A nanobody against a HigA family antidote protein

The starting design was a 114-residue nanobody, modelled against a bacterial addiction module antidote protein of the HigA family. It sat across several target helices and an adjoining loop, using all three CDRs and part of its framework. Residues are numbered sequentially along each chain, not by an antibody scheme.

Target sequence: MTQDKRTEVISHPGEILKEEFLDELDVSISQLAGAIDVTRARVNEIVRGKRGITADTALRFGLFFKTSPEFWMNLQRQYDLVLAASKLVDILPTLRHIDEIRVR

Starting nanobody: QVQLVESGGGLVQAEGSLRLSCLVSGDIPSSSLYGWYRQAPGKQREFVARISDEDSKLYADSVRGRFTISKDNSKKTLYLQMGSLQPEDTAVYYCRLIRNGPYWGQGTQVTVSS

The binder's L33 and I98 rested on the target's F71, with L33 also reaching F21 and T67. Binder R50 and Y37 engaged the target's acidic E24, and R96 paired with its E20. Nearby, binder F47 and L58 covered target L25. CDR1 met target E70 and N74, CDR2 lay against target K66, and CDR3 stretched toward target I10, L75 and Q78.

Every structure and effect on binding described here was computed, not measured. Each step was compared with the reference, meaning the best design up to that point.

The first step, L33G+R99N, left predicted affinity about the same. Without a side chain, position 33 in CDR1 gave up target F21 and T67 and only grazed F71, while position 99 in CDR3 lost its hydrogen bond to target Q78. New hydrogen bonds, from binder Y37 to target E20 and binder S52 to the backbone of target K66, may have compensated. The starting design remained the reference.

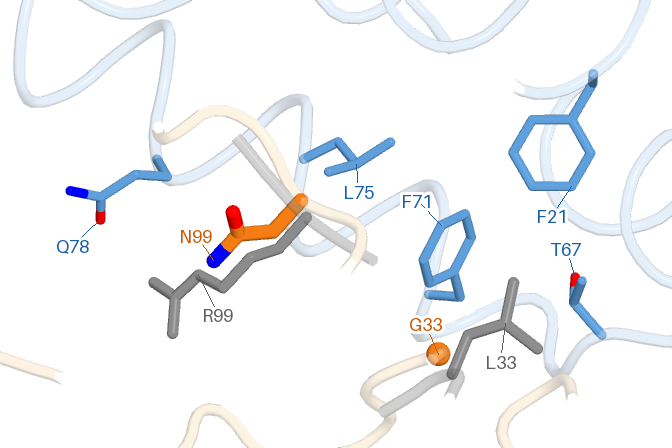
L33G+R99N near target F21, T67, F71 and Q78, with old side chains in gray, new ones in orange and target residues in blue. Each close-up shows one of several predicted models, with close polar atoms joined by dashes; the text counts only contacts that most of the models share.

L33M+E54M+N100S was predicted to be tolerated, and was not kept. The flexible M33 still lay on target F21 and F71, and M54 in CDR2 settled against the target loop at T67 and S68. The shorter S100 held target I10 and S11 but let go of L75 and Q78. Binder S52 and D53 added hydrogen bonds to the loop while F47 and I98 lost hydrophobic contacts, so gains and losses plausibly cancelled.

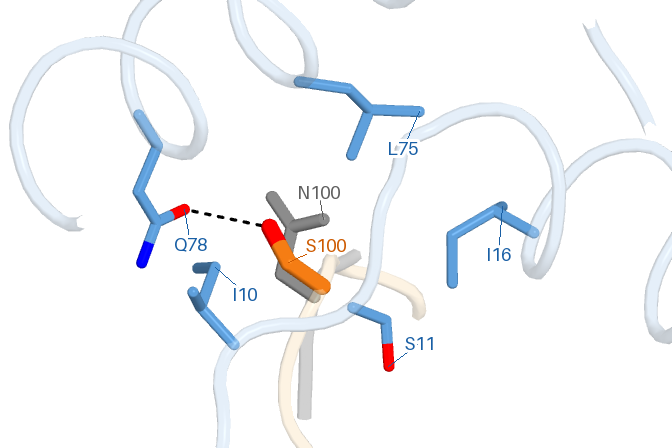
N100S with target I10, S11, L75 and Q78.

With S52T+N100W, predicted affinity was lower, and the complex could not be modelled with confidence. Binder S52 had only brushed target K66, whereas N100 had fitted among target I10, L75 and Q78 and bonded to the S11 backbone. Tryptophan may be too large for that space, though the branched threonine could also be responsible.

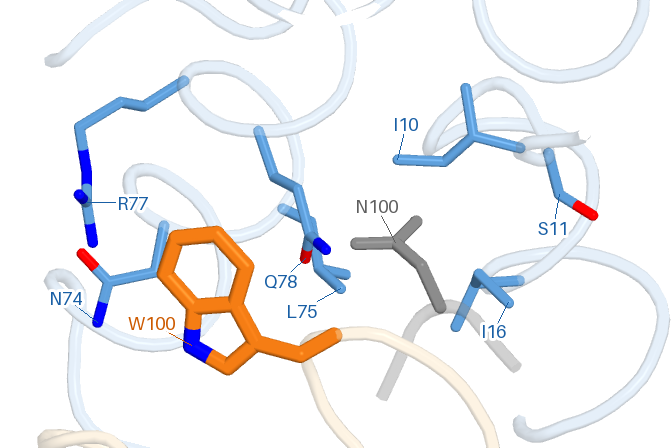
N100W laid onto the reference pose, near target I10, S11, L75 and Q78.

R50Q+L58P+N100F was also expected to hurt, and gave no reliable structure. In CDR2, R50 had formed a salt bridge with target E24, bonded to the E20 backbone and leaned on F21; glutamine lacks its charge and reach. Proline could distort the strand where L58 met target L25, and phenylalanine put another ring at position 100. Any of these might explain the result.

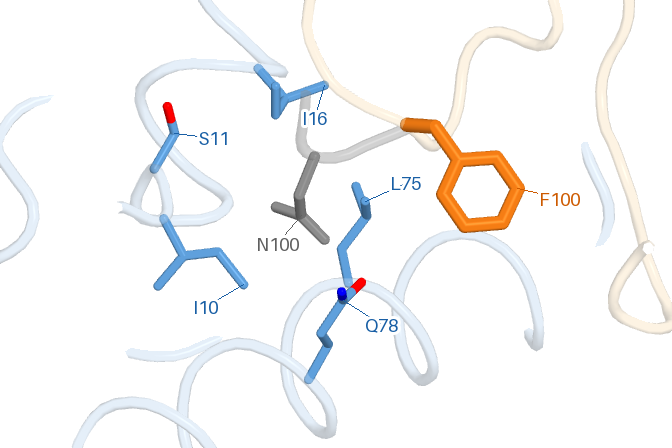
N100F laid onto the reference pose, near target I10, S11, L75 and Q78.

S30E+L33V made no clear difference to predicted affinity and was set aside. Position 30 bonded to target N74 through its backbone, which glutamate could do as well as serine. The smaller V33 retained target T67 and F71 but fell short of F21. Elsewhere, binder L58 shifted from target L25 to K66, and binder I98 picked up target E20.

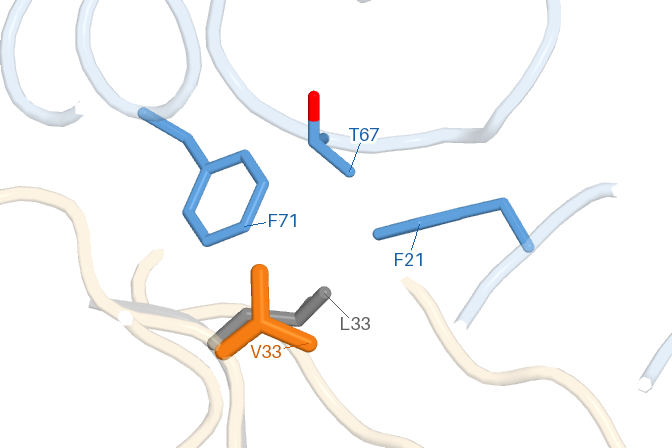
L33V with target F21, T67 and F71.

The CDR1 pair S30I+S31F was predicted to be neutral, so the reference stood. I30 lost the backbone hydrogen bond to target N74, and F31 lay against target E70 much as serine had. The added hydrophobic bulk found no new partner, which may be why it brought nothing.

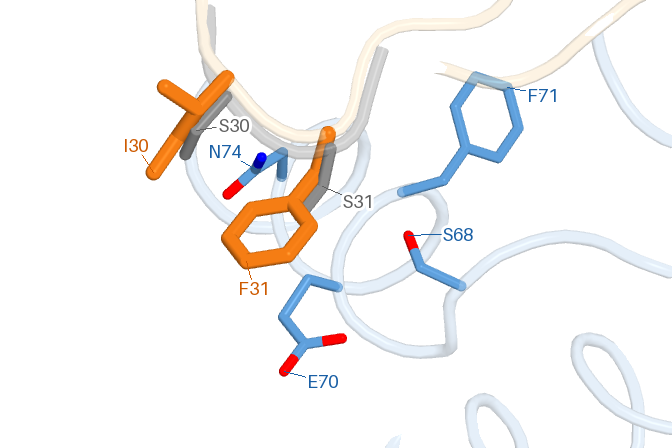
S30I+S31F with target S68, E70, F71 and N74.

R96E+N100D was predicted to be tolerated, though it was not adopted. In CDR3, E96 replaced a salt bridge to target E20 with two negative charges close together, and D100 held on only to target I10. Binder Y37 and R50 also lost their polar links to target E24. Binder S31 gained a hydrogen bond to target N74 as S30 lost one, and the contacts do not explain why the cost was not greater.

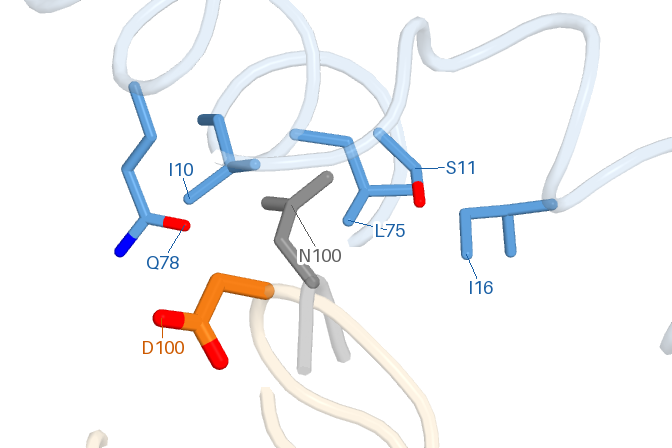
N100D with target I10, S11, L75 and Q78.

For S31H+S56L+P102I, predicted affinity was higher. H31 kept the contact with target E70 and added a hydrogen bond and packing at S68, as a ring with polar nitrogens can. L56 in CDR2 lay on target K66, whose long aliphatic stem suits leucine. I102 in CDR3 reached target E20, where proline had made no lasting contact. The credit cannot be divided, and all three changes entered the new reference.

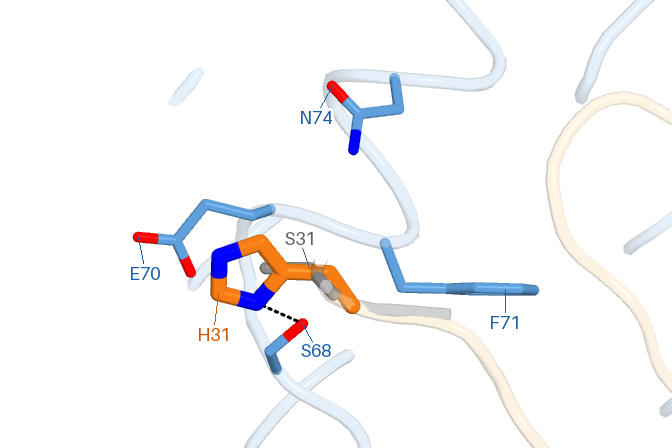
S31H with target S68, E70, F71 and N74.

R50S+L56R+N100D was predicted to be damaging. S50 no longer engaged the target, abandoning arginine's contacts with E20, F21 and E24. R56 did bond to the backbone of target G62 and T67, and D100 stayed on target Q78 and added a backbone hydrogen bond. Since N100D had been tolerated in other company and R56 gained contacts, losing R50 seems the likeliest cause.

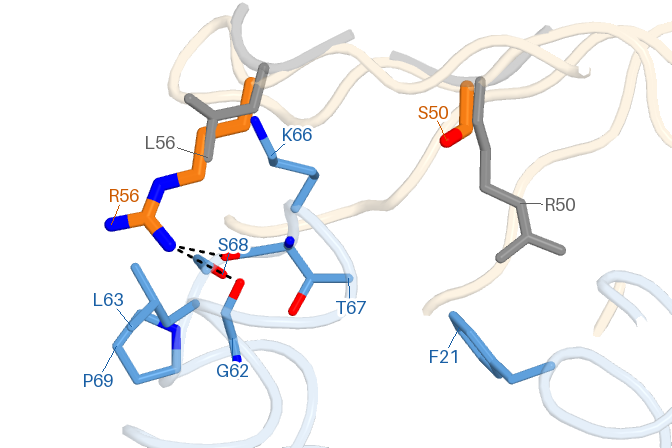
R50S+L56R with target F21, G62, K66 and T67.

After R50K+S52W+I98P, predicted affinity was much lower, with no dependable pose. Lysine kept the charge at position 50 but not arginine's broad, hydrogen-bonding tip. Tryptophan may have crowded target K66 and T67, which S52 had only skimmed, and proline constrained CDR3 where I98 had rested on target F71. These possibilities could not be separated.

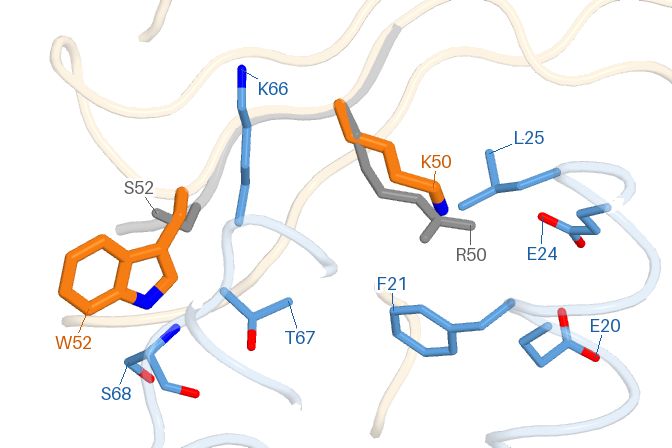
R50K+S52W laid onto the reference pose, near target E20, F21, E24, K66 and T67.

H31S+L33I+K57Y was expected to hurt. Returning to serine at position 31 gave up target S68, although S31 touched target E70 and F71 and bonded to N74. I33 kept all of leucine's partners, and Y57 in CDR2 preserved the backbone hydrogen bond to target K66. That points tentatively to the value of histidine's hold on target S68.

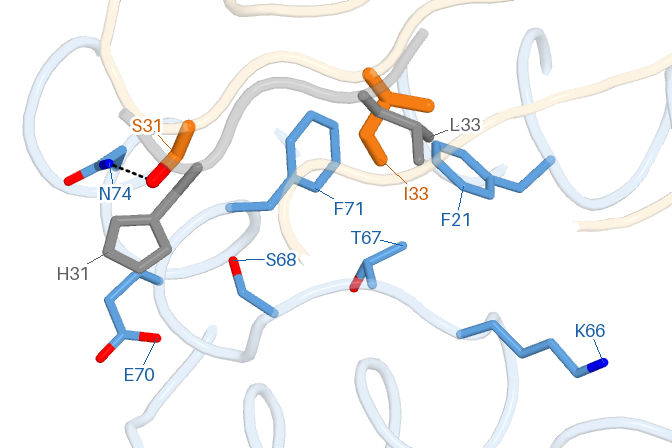
H31S+L33I with target F21, T67, S68, E70, F71 and N74.

R50L+R99Q+I102Q was predicted to be severely damaging, and no trustworthy complex emerged. Leucine could not replace the polar bonds from R50 to target E20 and E24, and glutamine put a polar group where I102 had leaned on target E20. R99 had lain on target N74, close to the like-charged R77, but any relief from neutralizing it was not enough.

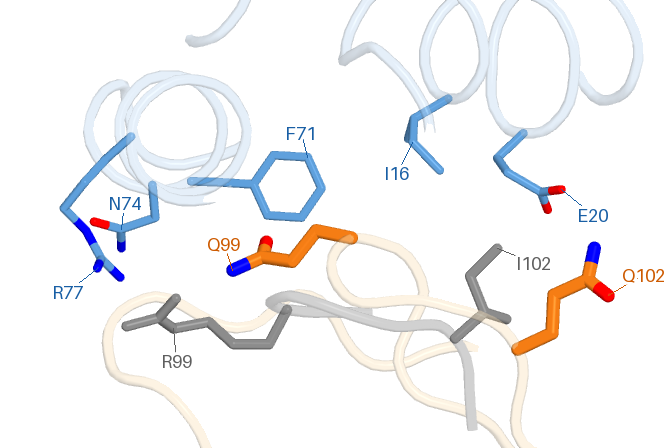
R99Q+I102Q laid onto the reference pose, near target E20, N74 and R77.

Predicted affinity fell sharply with L33V+R50Y+L58I, again without a credible pose. Valine shortened the side chain facing target F21, T67 and F71, and isoleucine reshaped the one facing target L25. L33V had been tolerated earlier, so suspicion falls more on tyrosine, a rigid, neutral ring where arginine had met the target's acidic patch.

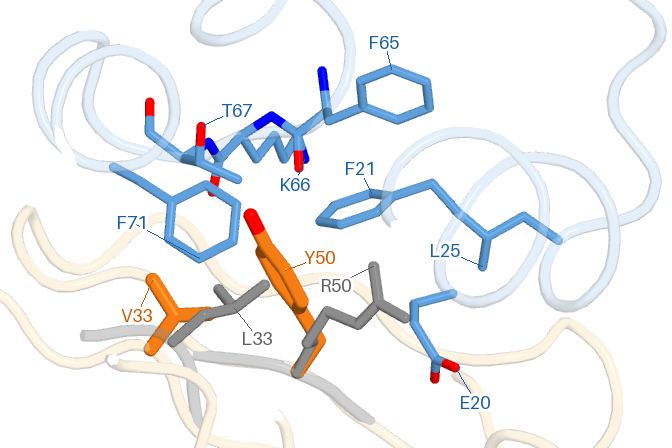
L33V+R50Y laid onto the reference pose, near target E20, F21, T67 and F71.

R50Y+R96Q was likewise expected to hurt badly, and its placement was uncertain. In the reference, R50 formed a salt bridge with target E24, and R96 with both E20 and E24. This step neutralized both. Because even a charge reversal at position 96 had been tolerated on the starting design, position 50 looks the more sensitive.

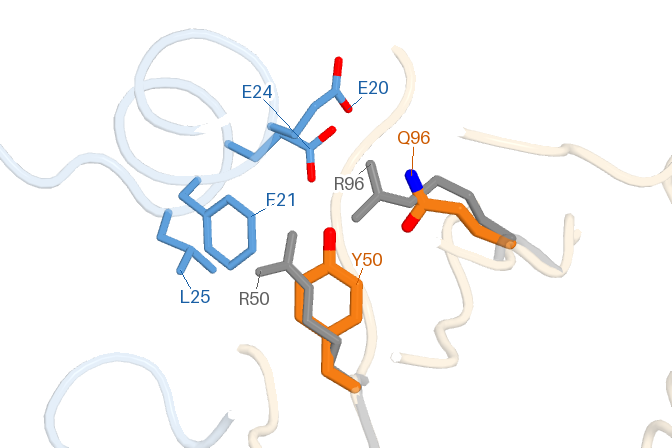
R50Y+R96Q laid onto the reference pose, near target E20, F21 and E24.

S52P+R99Y lowered predicted affinity. P52 rested on target T67, but binder L33 lost its own contact with that residue. Y99 only grazed target N74 and L75, where arginine had sat against N74. Proline may have disturbed the fit to the target loop, and tyrosine seems to have found little use for its ring.

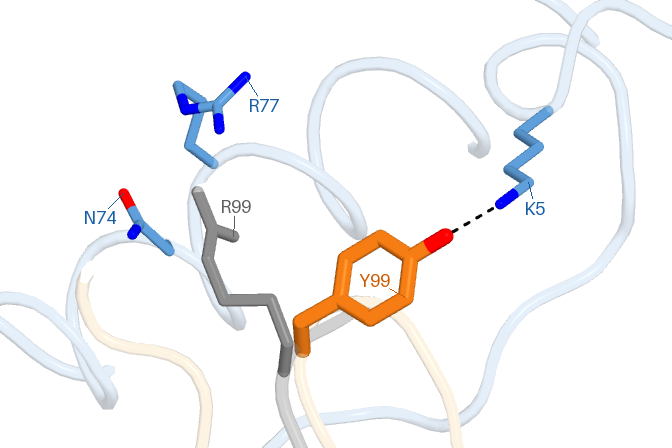
R99Y with target K5, N74 and R77.

R96K+G101N was predicted to be advantageous. K96 maintained the salt bridges to target E20 and E24, and N101 lightly touched target E8 and V9, where glycine had no stable partner. Binder N100 gained a hydrogen bond to the backbone of target L75, while binder R50 slipped off target F21. A subtle reseating of CDR3 may account for the benefit. Both changes were carried into the reference.

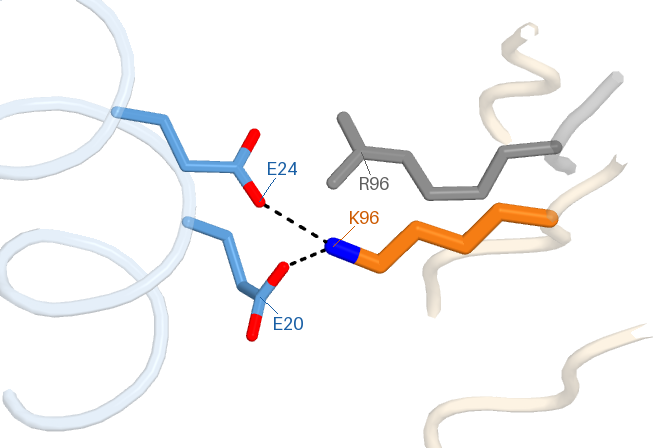
R96K with target E20 and E24.

K57H+I98L left predicted affinity essentially unchanged and was not kept. H57, like lysine, only skimmed target K66. L98 added target F21 to isoleucine's contacts with E20 and F71, and binder R50 regained F21 too. However, binder N100 lost target I10 and L75 and bonded instead to the N74 backbone, perhaps offsetting the gain.

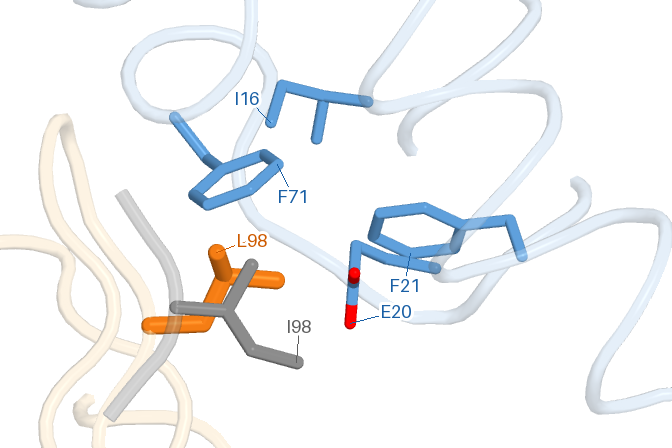
I98L with target I16, E20, F21 and F71.

With L58I+I98L, predicted affinity was higher. L98 again spanned target E20, F21 and F71, while position 58 moved from target L25 to F65 and K66. Binder H31 regained target S68 and binder R50 returned to target F21, though a few contacts were lost, including R50's bond to the E20 backbone. As I98L had been neutral alongside K57H, the gain may come from I58 or from the pairing. This became the reference.

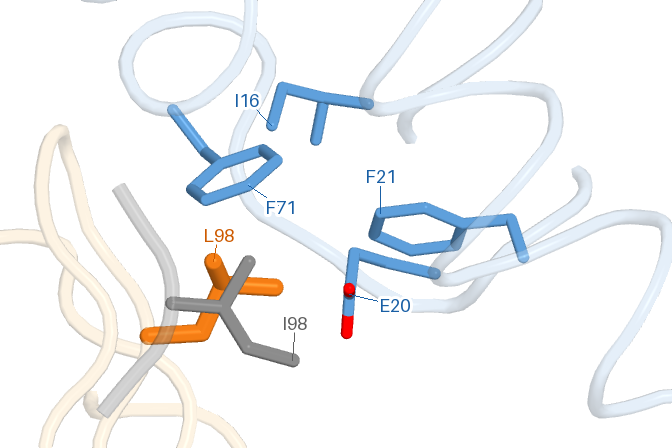
I98L with target I16, E20, F21 and F71.

H31K+N100A was predicted to be strongly damaging. K31 still lay on target E70 but lost S68, and formed no salt bridge despite its charge. A100 touched target Q78 but could not make asparagine's hydrogen bonds to Q78 and the N74 backbone. Losing polar anchors in two CDRs at once probably explains the size of the drop.

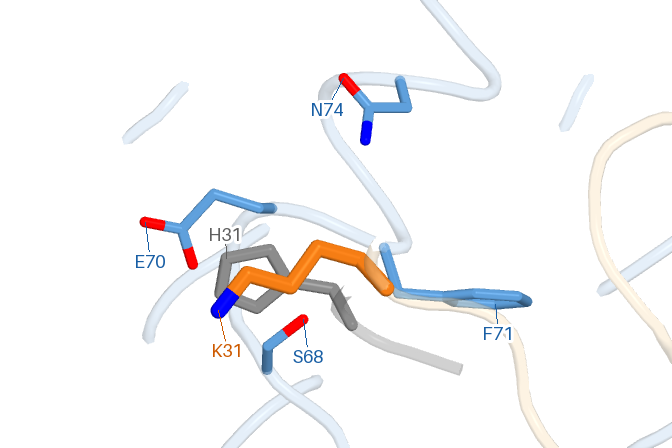
H31K with target S68, E70, F71 and N74.

The best design overall carried S31H+S56L+L58I+R96K+I98L+G101N+P102I. Its predicted affinity was much higher than that of the starting design, and its interface was modelled with confidence.

Final nanobody: QVQLVESGGGLVQAEGSLRLSCLVSGDIPSHSLYGWYRQAPGKQREFVARISDEDLKIYADSVRGRFTISKDNSKKTLYLQMGSLQPEDTAVYYCKLLRNNIYWGQGTQVTVSS

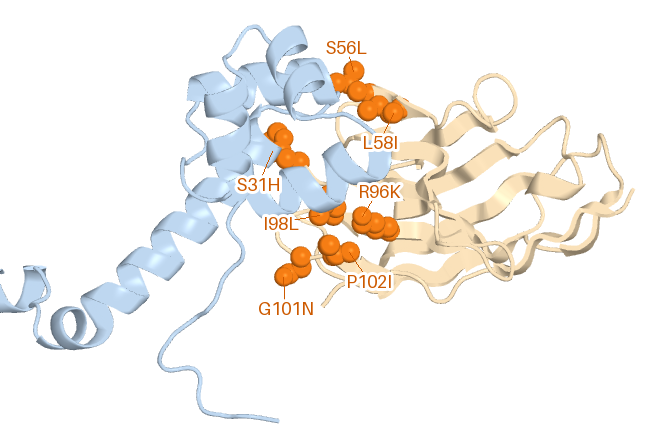
The final complex, with the target in pale blue, the binder in pale orange and side chains that differ from the start as orange spheres.

The predictions favor a binder that covers the target's F21 and F71 with aliphatic side chains, here L33 and L98, although position 33 tolerated several sizes. They favor meeting the target's E20 and E24 with K96, supported by Y37 on E24 and I102 on E20. Arginine is preferred at binder position 50, where it ended up on target F21 and the F65 backbone: every variant replacing it fared worse, though always with other changes present.

Along the target loop, the predictions favor histidine at binder position 31 for target S68, and hydrophobic side chains at 56 and 58 for target K66 and F65, with framework F47 covering target L25. At position 100 they favor a small polar residue, asparagine in the best design, able to bond near target N74 and Q78. The changes to avoid, all judged from combined steps, are replacing R50, enlarging or stiffening S52, swapping H31 for serine or lysine, putting an aromatic ring or alanine at 100, and introducing proline at 58 or 98.